Changing a nanobody against a grass HMA domain

The target, an HMA domain-containing protein from the grasses (Poaceae): MLQQKIVIQLSMSCDKSRSKALTLAARAAGVTSMGITGDGRDQLEVVGDGVDPVCLVSCLRKKLGHAQII

The starting nanobody: QVQLVESGGGLVQPGGSLRLSCVASGFTSKTYGMNWFRQAPGKEREFVAGVQIKPPKPYYADSVKGRFTVSRDDAKNTVYLQMNSLKPEDTGVYYCKRGGRGGSGNLWGQGTQVTVSS

Predicted structure:
């Protein structure tokens, strides 16, 4: 049972962007925890099992603009 | 059968408090991350608060941090959302959702209405 940890750099760091990022992550299949990290509070950290990181990033890009797995 | 049932919603004045319950049936909730969402009329559902399974620590949206507390009572297979200092912006239907694998991301409760209004 391998847990994945995925960190995604977001292009924006405002309350709305963070709320949308958390909402998308919390709805995604396989996600068991998530949070906002980074010195600028601009990174989404997701922990889970069976998470599709490409799908998650695609959804983030559609809602928030640039997003990149790091 | 597997389900989540929310309760505890109601009408409350600004500054008031409510405690929501999410009772799990047909599975052991402590082996899953458990999340609260809310949805105002005409808006998309948004994340409010959740509790992880390892470590079992809570996480909160910025808009509710310091005012809401999520907890769980494993003996009752129940997750709680204590909502203090309620604001009109907190009005909406509150949903409990099971996280984790195996399509479990699709298990939602039916919701409980919270209305904050003078």
């Amino acid at each position: 049972m391998l847990q994945q940890k995925i960190v995604i750099q977001l292009s924006m760091s405002c309350d709305k962007s963070r709320s949308k990022a958390l909402t998308l992550a919390a709805r995604a299949a396989g996600v068991t925890s998530m949070g906002i990290t980074g010195d600028g509070r601009d990174q989404l950290e997701v922990v889970g099992d069976g998470v599709d990181p490409v799908c998650l990033v695609s959804c983030l890009r559609k809602k928030l603009g640039h997003a990149q797995i790091i | 059968q597997v389900q989540l049932v929310e309760s505890g919603g109601g009408l409350v004045q600004p500054g008031g408090s409510l405690r929501l319950s999410c009772v799990a049936s047909g599975f052991t909730s402590k082996t899953y991350g458990m999340n609260w969402f809310r949805q105002a009329p005409g808006k998309e559902r948004e994340f409010v608060a959740g509790v992880q399974i390892k470590p079992p620590k809570p996480y909160y949206a910025d808009s509710v941090k310091g005012r809401f507390t999520v907890s769980r009572d494993d003996a009752k297979n129940t997750v709680y959302l204590q909502m203090n200092s309620l604001k009109p912006e907190d009005t909406g239907v509150y949903y409990c959702k099971r996280g984790g694998r195996g399509g479990s991301g699709n298990l939602w409760g039916q919701g409980t209405q919270v209305t904050v209004s003078s």

The site spans a target helix carrying Leu22, Thr23, Ala26 and Arg27, the loop after it, and a strand running from Thr32 to Met34. The binder's framework residues Phe37, Phe47 and Trp108 lie against the helix, its CDR3 meets the loop, and its CDR2 meets the strand.

Residues are numbered sequentially along each chain, not by an antibody scheme, and every change is in the binder. Structures and outcomes alike are computer predictions, reflecting a model's view of the interface rather than any measurement.

What does S29L do in CDR1, where Ser29 has no lasting contact with the target?

Prediction: The modelled interface is essentially unchanged, and the starting design stays. Leu29 finds no partner either, probably because this position lies too far from the target.

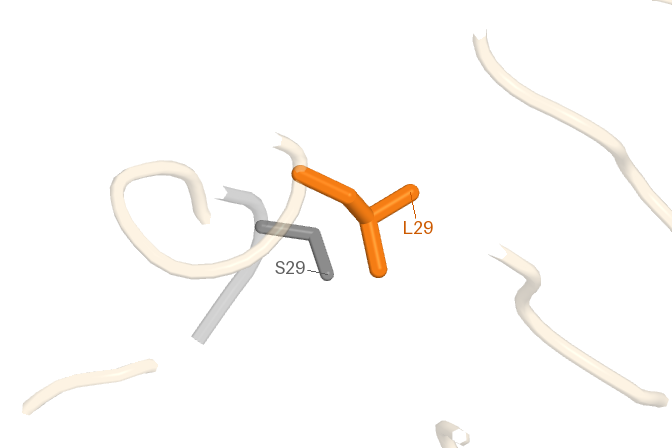
S29L, with no target residue near enough to draw; close-ups show the old side chain in gray, the new one in orange and target residues in blue. Here and below, any dashes link polar atoms that lie close in one sampled model; the description keeps to bonds found in a majority of the models.

What about G105W, which puts a large aromatic ring on a CDR3 glycine that has no regular target partner?

Prediction: The modelled interface holds level, and the change is not kept. Trp105 makes no lasting contact. Elsewhere, binder Lys54 gains a backbone hydrogen bond to target Ser33, without evident benefit.

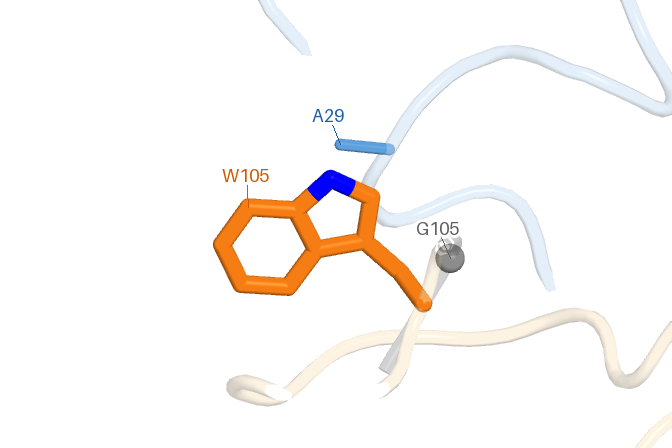
G105W beside target Ala29.

How does a mutant with Y59H and G100A fare? Tyr59 in CDR2 rests on target Gly35, while Gly100 in CDR3 forms backbone-to-backbone hydrogen bonds with target Gly30 and Val31.

Prediction: The modelled interface deteriorates, and the binder cannot be placed reliably. A smaller, more polar ring may pack less well, or alanine may shift the loop, but the two effects cannot be separated here.

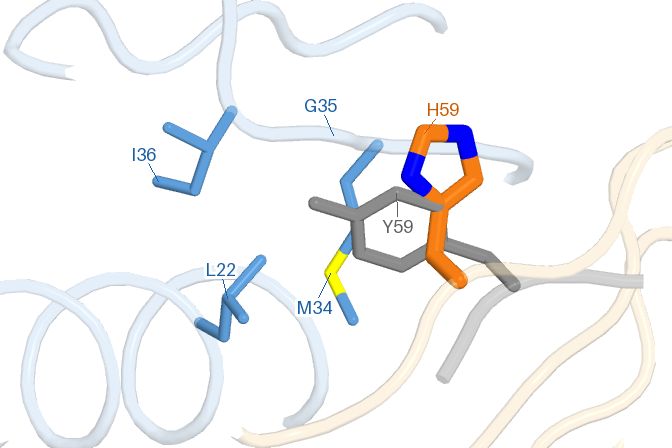
Y59H with target Leu22, Met34, Gly35 and Ile36.

What if G100A comes with Q52D instead? Gln52 in CDR2 lies against target Ser33, and Gly100 bonds to the backbone of the target loop.

Prediction: The modelled interface deteriorates sharply, leaving no trustworthy pose. Since the previous mutant also carries G100A, Q52D appears more costly than Y59H. Aspartate shortens the side chain and brings a negative charge to the target strand.

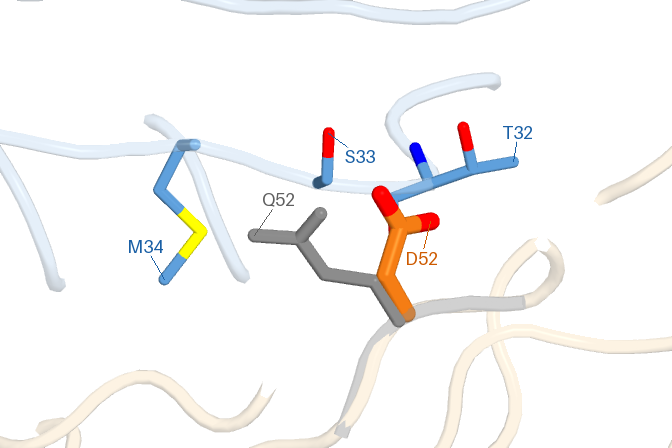
Q52D, laid onto the earlier design's pose, with target Thr32, Ser33 and Met34.

What follows from Y59W with G99D? Tyr59 sits on target Gly35, and Gly99 in CDR3 only grazes target Val31.

Prediction: This pair makes the modelled interface deteriorate, and its geometry is uncertain. Tryptophan may be too bulky, or aspartate poorly suited to a spot beside a nonpolar valine.

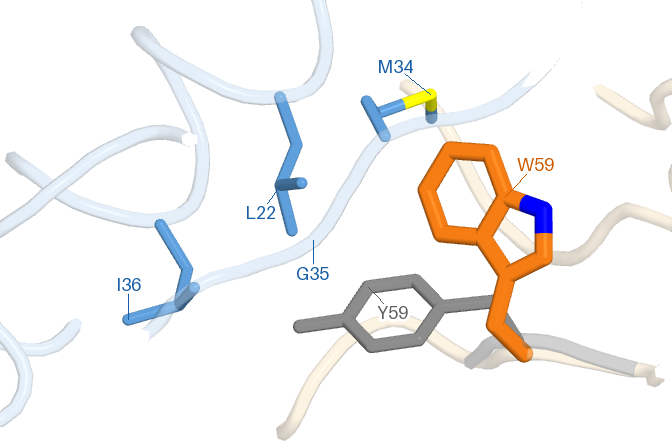
Y59W, overlaid on the earlier design's pose, with target Leu22, Met34, Gly35 and Ile36.

How do Y59F and R101W work together? Tyr59 contacts target Gly35, and Arg101 in CDR3 lies against target Asp49 and forms a salt bridge with it.

Prediction: There is a large deterioration in the modelled interface, with no dependable placement. Phenylalanine removes only a hydroxyl, whereas tryptophan removes the charge needed for the salt bridge. That makes R101W the likelier cause, though it is not tested alone.

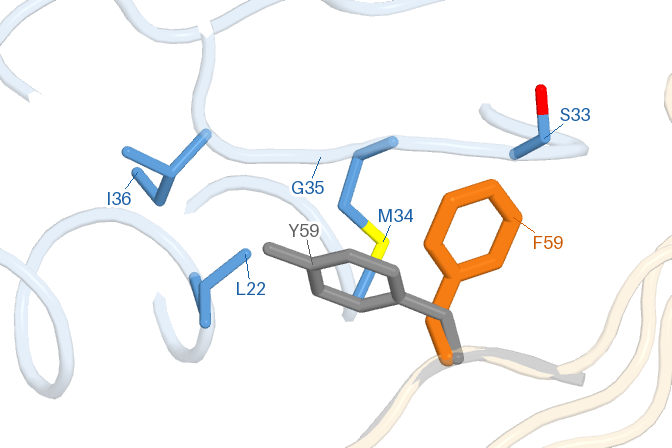
Y59F, laid onto the earlier design's pose, with target Leu22 and Ser33 to Ile36.

What does G100N do alone, at the glycine that hydrogen-bonds to target Gly30 and Val31?

Prediction: The modelled interface deteriorates. No new contacts can be read with confidence, but asparagine may be too large or polar for such a close approach between backbones.

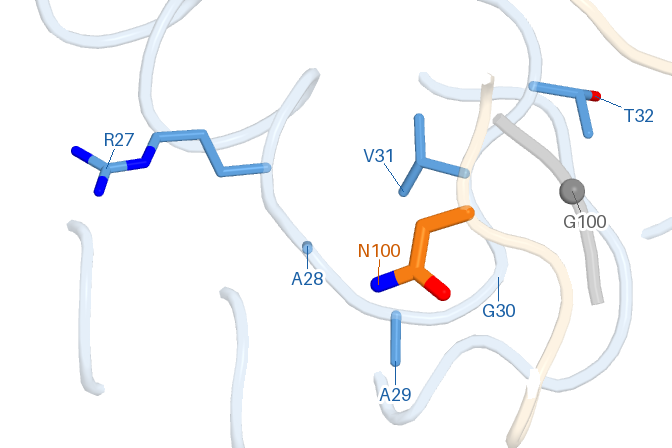
G100N with target Arg27 to Thr32.

And Y59F with R101L, again altering the ring on target Gly35 and the arginine paired with target Asp49?

Prediction: The modelled interface deteriorates, though less than with Y59F and R101W, and the pose is again unreliable. The shared Y59F suggests that leucine is easier to accommodate than tryptophan at position 101. Neither can form the salt bridge.

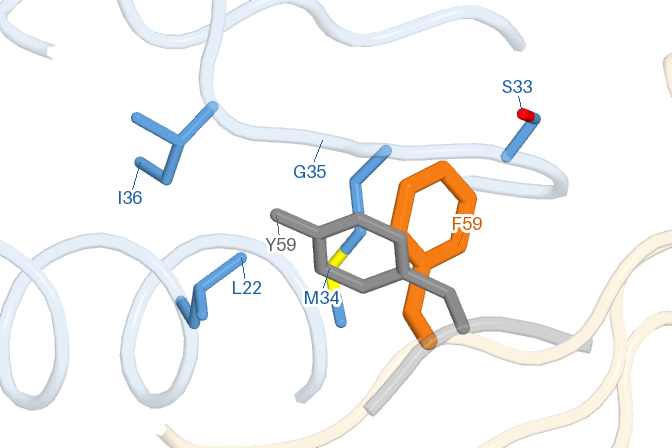
Y59F near target Leu22 and Ser33 to Ile36.

What happens with N35Y and Q52I? Asn35 in CDR1 brushes target Ala26, and Gln52 rests against target Ser33.

Prediction: The modelled interface deteriorates badly, and no clear arrangement emerges. Tyrosine could crowd the helix, while isoleucine puts a branched, nonpolar group beside a serine. Either change or both could be responsible.

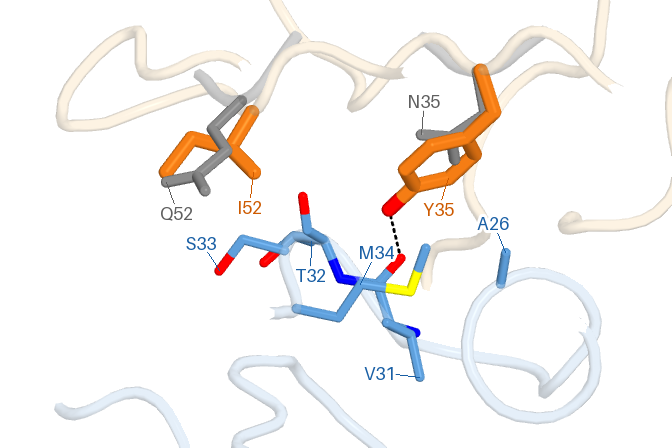
Q52I and N35Y with target Ala26 and Val31 to Met34.

What of Y59G with G99V, which removes the ring lying on target Gly35 and adds a side chain where Gly99 skims target Val31?

Prediction: A steep deterioration of the modelled interface follows, with the binder's position in doubt. Lost packing and a more constrained CDR3 backbone are both plausible causes. The starting design is still the best design so far.

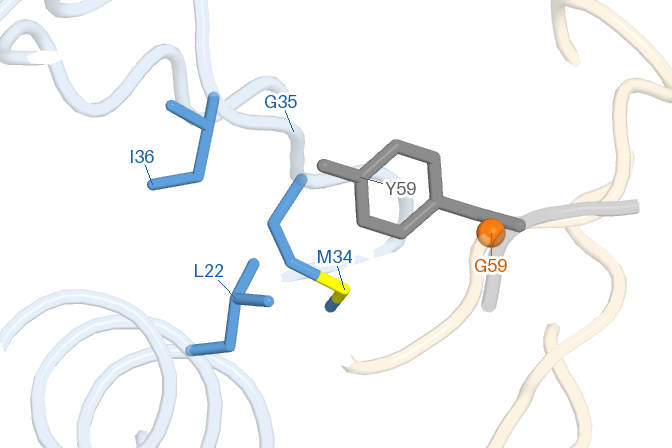
Y59G with target Leu22, Met34, Gly35 and Ile36.

What does N106E do at a CDR3 asparagine that has no lasting target contact?

Prediction: The modelled interface improves, and this mutant becomes the best design so far. Glu106 forms a salt bridge with target Arg27, which binder Phe37, Lys97 and Trp108 already touch in the starting design. Glutamate probably helps by offering both the reach and the opposite charge that asparagine lacks.

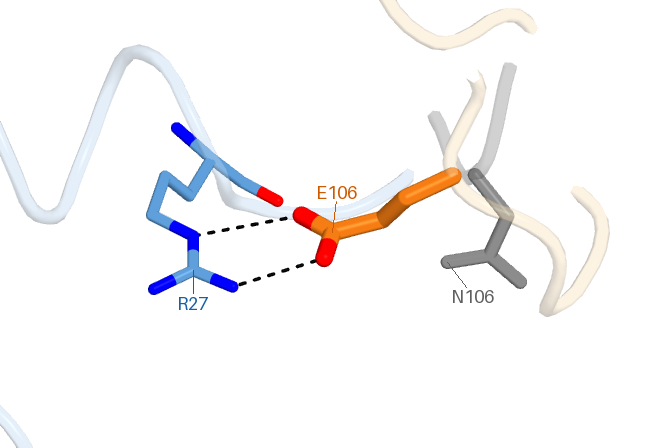
N106E with target Arg27.

With Glu106 carried forward, what do N35T and G100R do? In this design, Asn35 lightly touches target Ala26, and Gly100 only brushes target Gly30, Val31 and Thr32.

Prediction: The modelled interface deteriorates. Thr35 has no stable contact, and Arg100 lies against target Ala29. That packing apparently fails to offset the cost of fitting in a long, charged side chain, of losing Asn35, or of both.

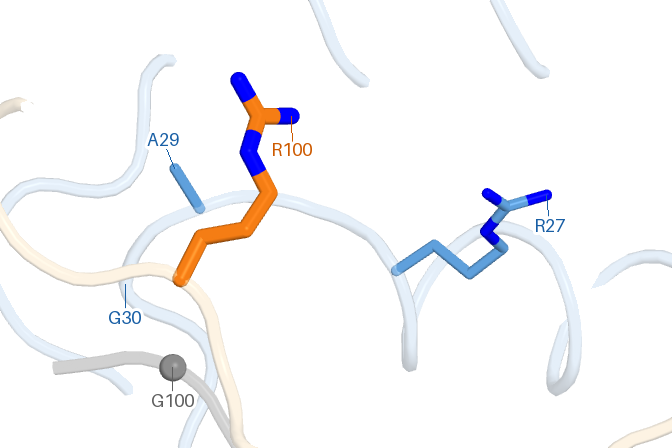
G100R with target Arg27, Ala29 and Gly30.

How do T31S in CDR1 and S104A in CDR3 fare, when neither Thr31 nor Ser104 consistently touches the target?

Prediction: The modelled interface stays much the same, and neither change is kept. Ser31 and Ala104 also lack steady partners, so trimming a methyl and a hydroxyl here probably matters little.

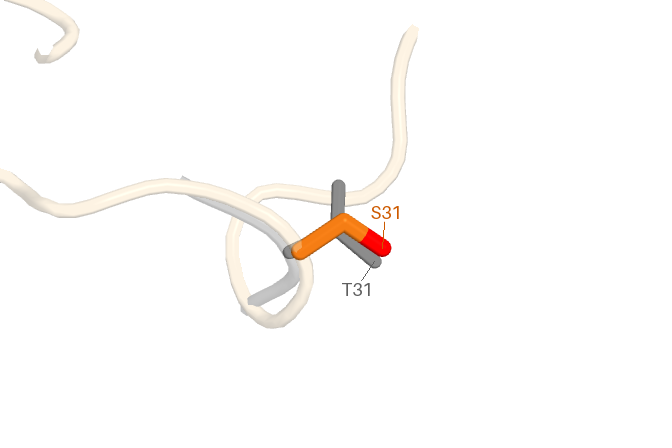
T31S, with no target residue near enough to draw.

What comes of G100L with E106L? Gly100 skims target Gly30 to Thr32, and Glu106 pairs with target Arg27.

Prediction: The modelled interface deteriorates severely and has no reliable pose. Leucine at 106 cannot keep the salt bridge, and leucine at 100 may crowd the target loop.

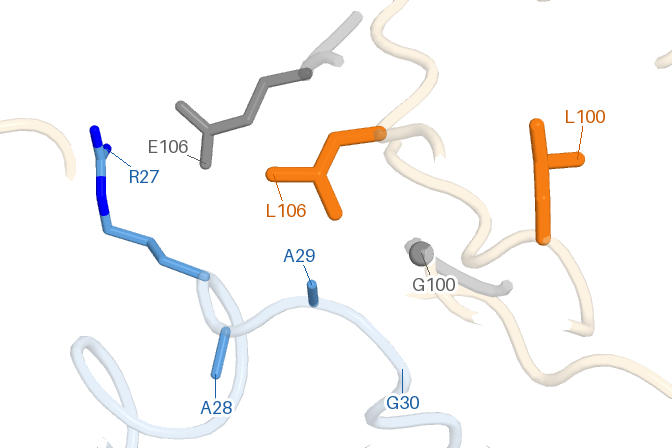
E106L and G100L with target Arg27 to Gly30.

What does Q52D do by itself? In the best design so far, Gln52 rests on target Ser33 and hydrogen-bonds both to it and to the backbone of target Met34.

Prediction: This single change makes the modelled interface deteriorate sharply, and the binder's placement becomes uncertain. Aspartate is shorter than glutamine and its charged side chain cannot donate hydrogen bonds, so it probably cannot maintain the links to the strand.

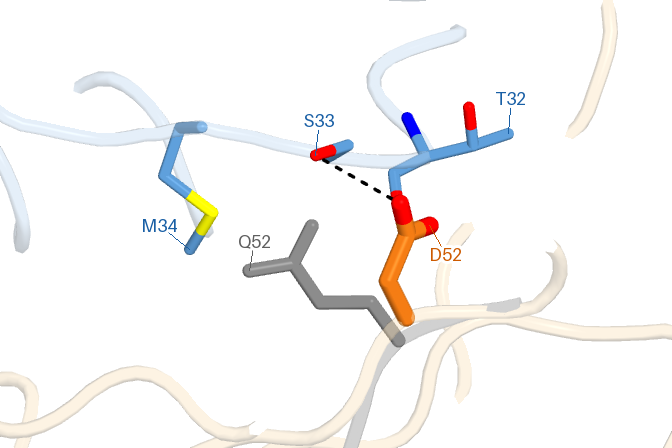
Q52D with target Thr32, Ser33 and Met34.

What happens when G100Q is paired with E106I? Gly100 lightly touches target Gly30, Val31 and Thr32, and Glu106 forms the salt bridge with target Arg27.

Prediction: The modelled interface deteriorates greatly, and the model cannot settle on where the binder sits. Isoleucine has no charge to offer target Arg27, and glutamine may be too large for the space beside the target loop. How much each change contributes is unknown.

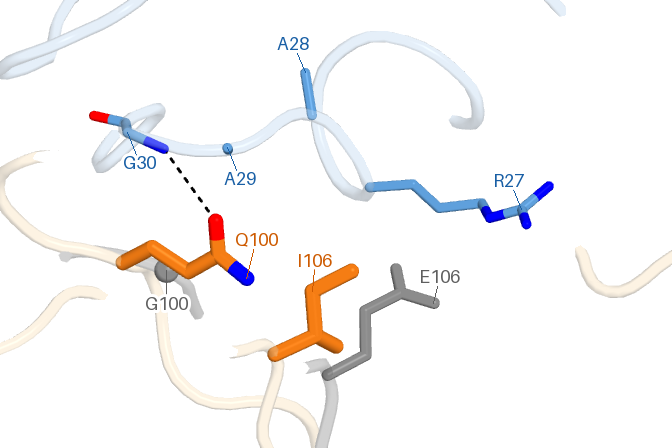
G100Q and E106I with target Arg27 to Gly30.

What about N35V alone, where Asn35 just reaches target Ala26?

Prediction: The modelled interface deteriorates. Val35 grazes the same alanine, so the contacts do not explain the result. Asparagine may instead help support the binder's own loops.

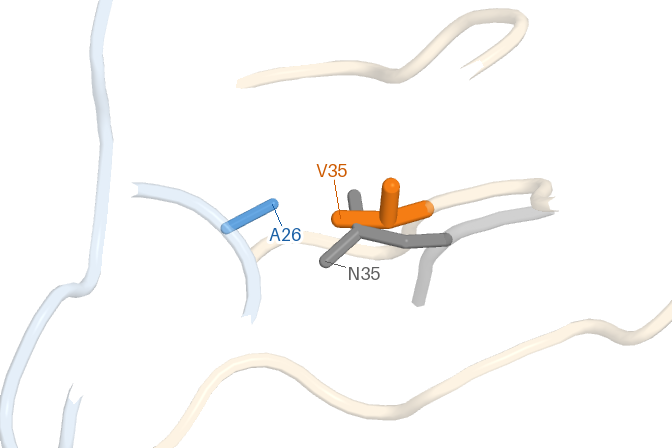
N35V with target Ala26.

How does a mutant with G33A and G102P fare? Gly33 in CDR1 has no regular target partner, and Gly102 in CDR3 brushes target Gly30 and Asp49.

Prediction: The modelled interface improves, and both changes join Glu106 in the best design so far. Ala33 lightly touches target Val31 and Thr32, Pro102 settles against target Gly50, and binder Ile53 gains a backbone-to-backbone hydrogen bond with target Thr32. Replacing flexible glycines may steady the loops while adding a little packing, though neither change can be credited alone.

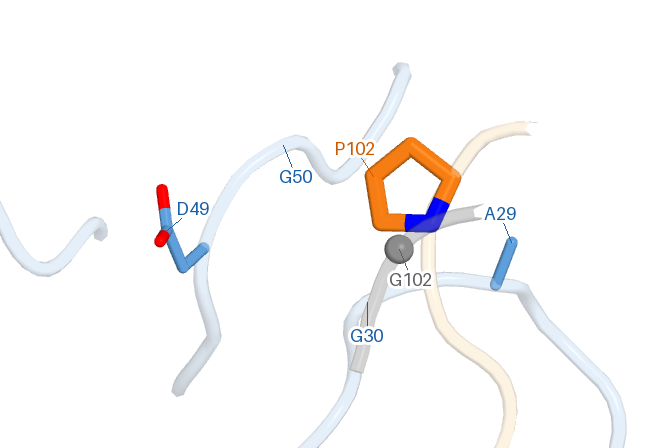
G102P with target Ala29, Gly30, Asp49 and Gly50.

What do K54Q and G100A do in this background? Lys54 in CDR2 grazes target Gln3, Thr32 and Ser33, and Gly100 forms a backbone hydrogen bond with target Gly30.

Prediction: With this pair the modelled interface improves, and both changes are kept. Gln54 has no lasting contact, while Ala100 retains the backbone bond and rests on target Ala29. A methyl group may be small enough to add packing without separating the backbones. The earlier G100A mutants have different companion changes and lack Ala33, Pro102 and Glu106, so context may matter, and K54Q may also contribute.

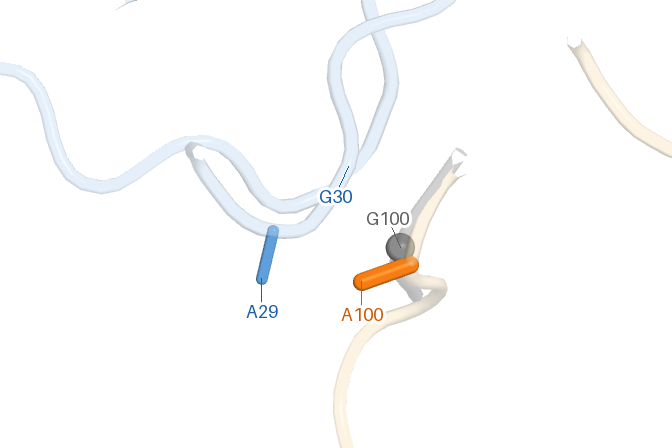
G100A with target Ala29 and Gly30.

The best design overall carries G33A, K54Q, G100A, G102P and N106E: QVQLVESGGGLVQPGGSLRLSCVASGFTSKTYAMNWFRQAPGKEREFVAGVQIQPPKPYYADSVKGRFTVSRDDAKNTVYLQMNSLKPEDTGVYYCKRGARPGSGELWGQGTQVTVSS

Its modelled interface is greatly improved over the start and is predicted with confidence.

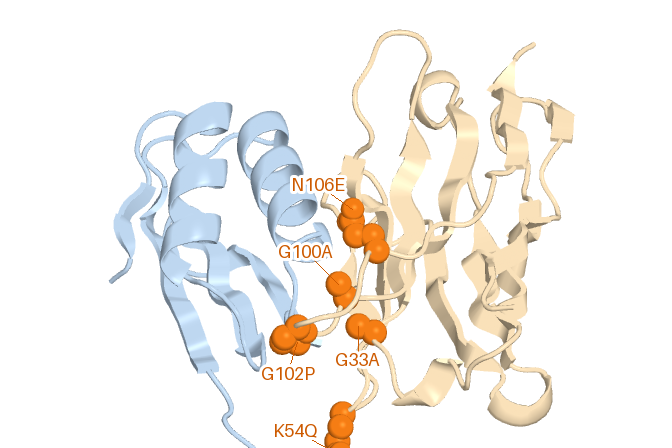
The final complex, with the target in pale blue, the binder in pale orange and side chains that differ from the start as orange spheres.

What does this target want from a binder?

The predictions favor an aromatic surface over the target helix. Binder Phe37 and Phe47 cover target Thr23 and Ala26, with Phe47 also reaching target Leu22 and Met34. Binder Phe37, Lys97 and Trp108 surround target Arg27, and a glutamate at binder position 106 complements its charge, the only gain traced to a single change. Other acidic residues, not varied here, also find partners: binder Glu44 with target Lys63, binder Glu46 with target Ser19, and binder Asp62 with target Arg18 and Arg41.

Along the target strand, the predictions favor binder Gln52 hydrogen-bonding to target Ser33 and binder Ile53 resting on target Thr32. Near the target loops they favor compact side chains, namely binder Ala33, Ala100 and Pro102.

They disfavor aspartate at binder position 52, replacing Asn35, and side chains larger than alanine at 100, although some of that evidence comes from paired changes. Mutants that alter binder Tyr59, Gly99 or Arg101 also lose ground, but none isolates those positions, so the case for keeping them is more tentative.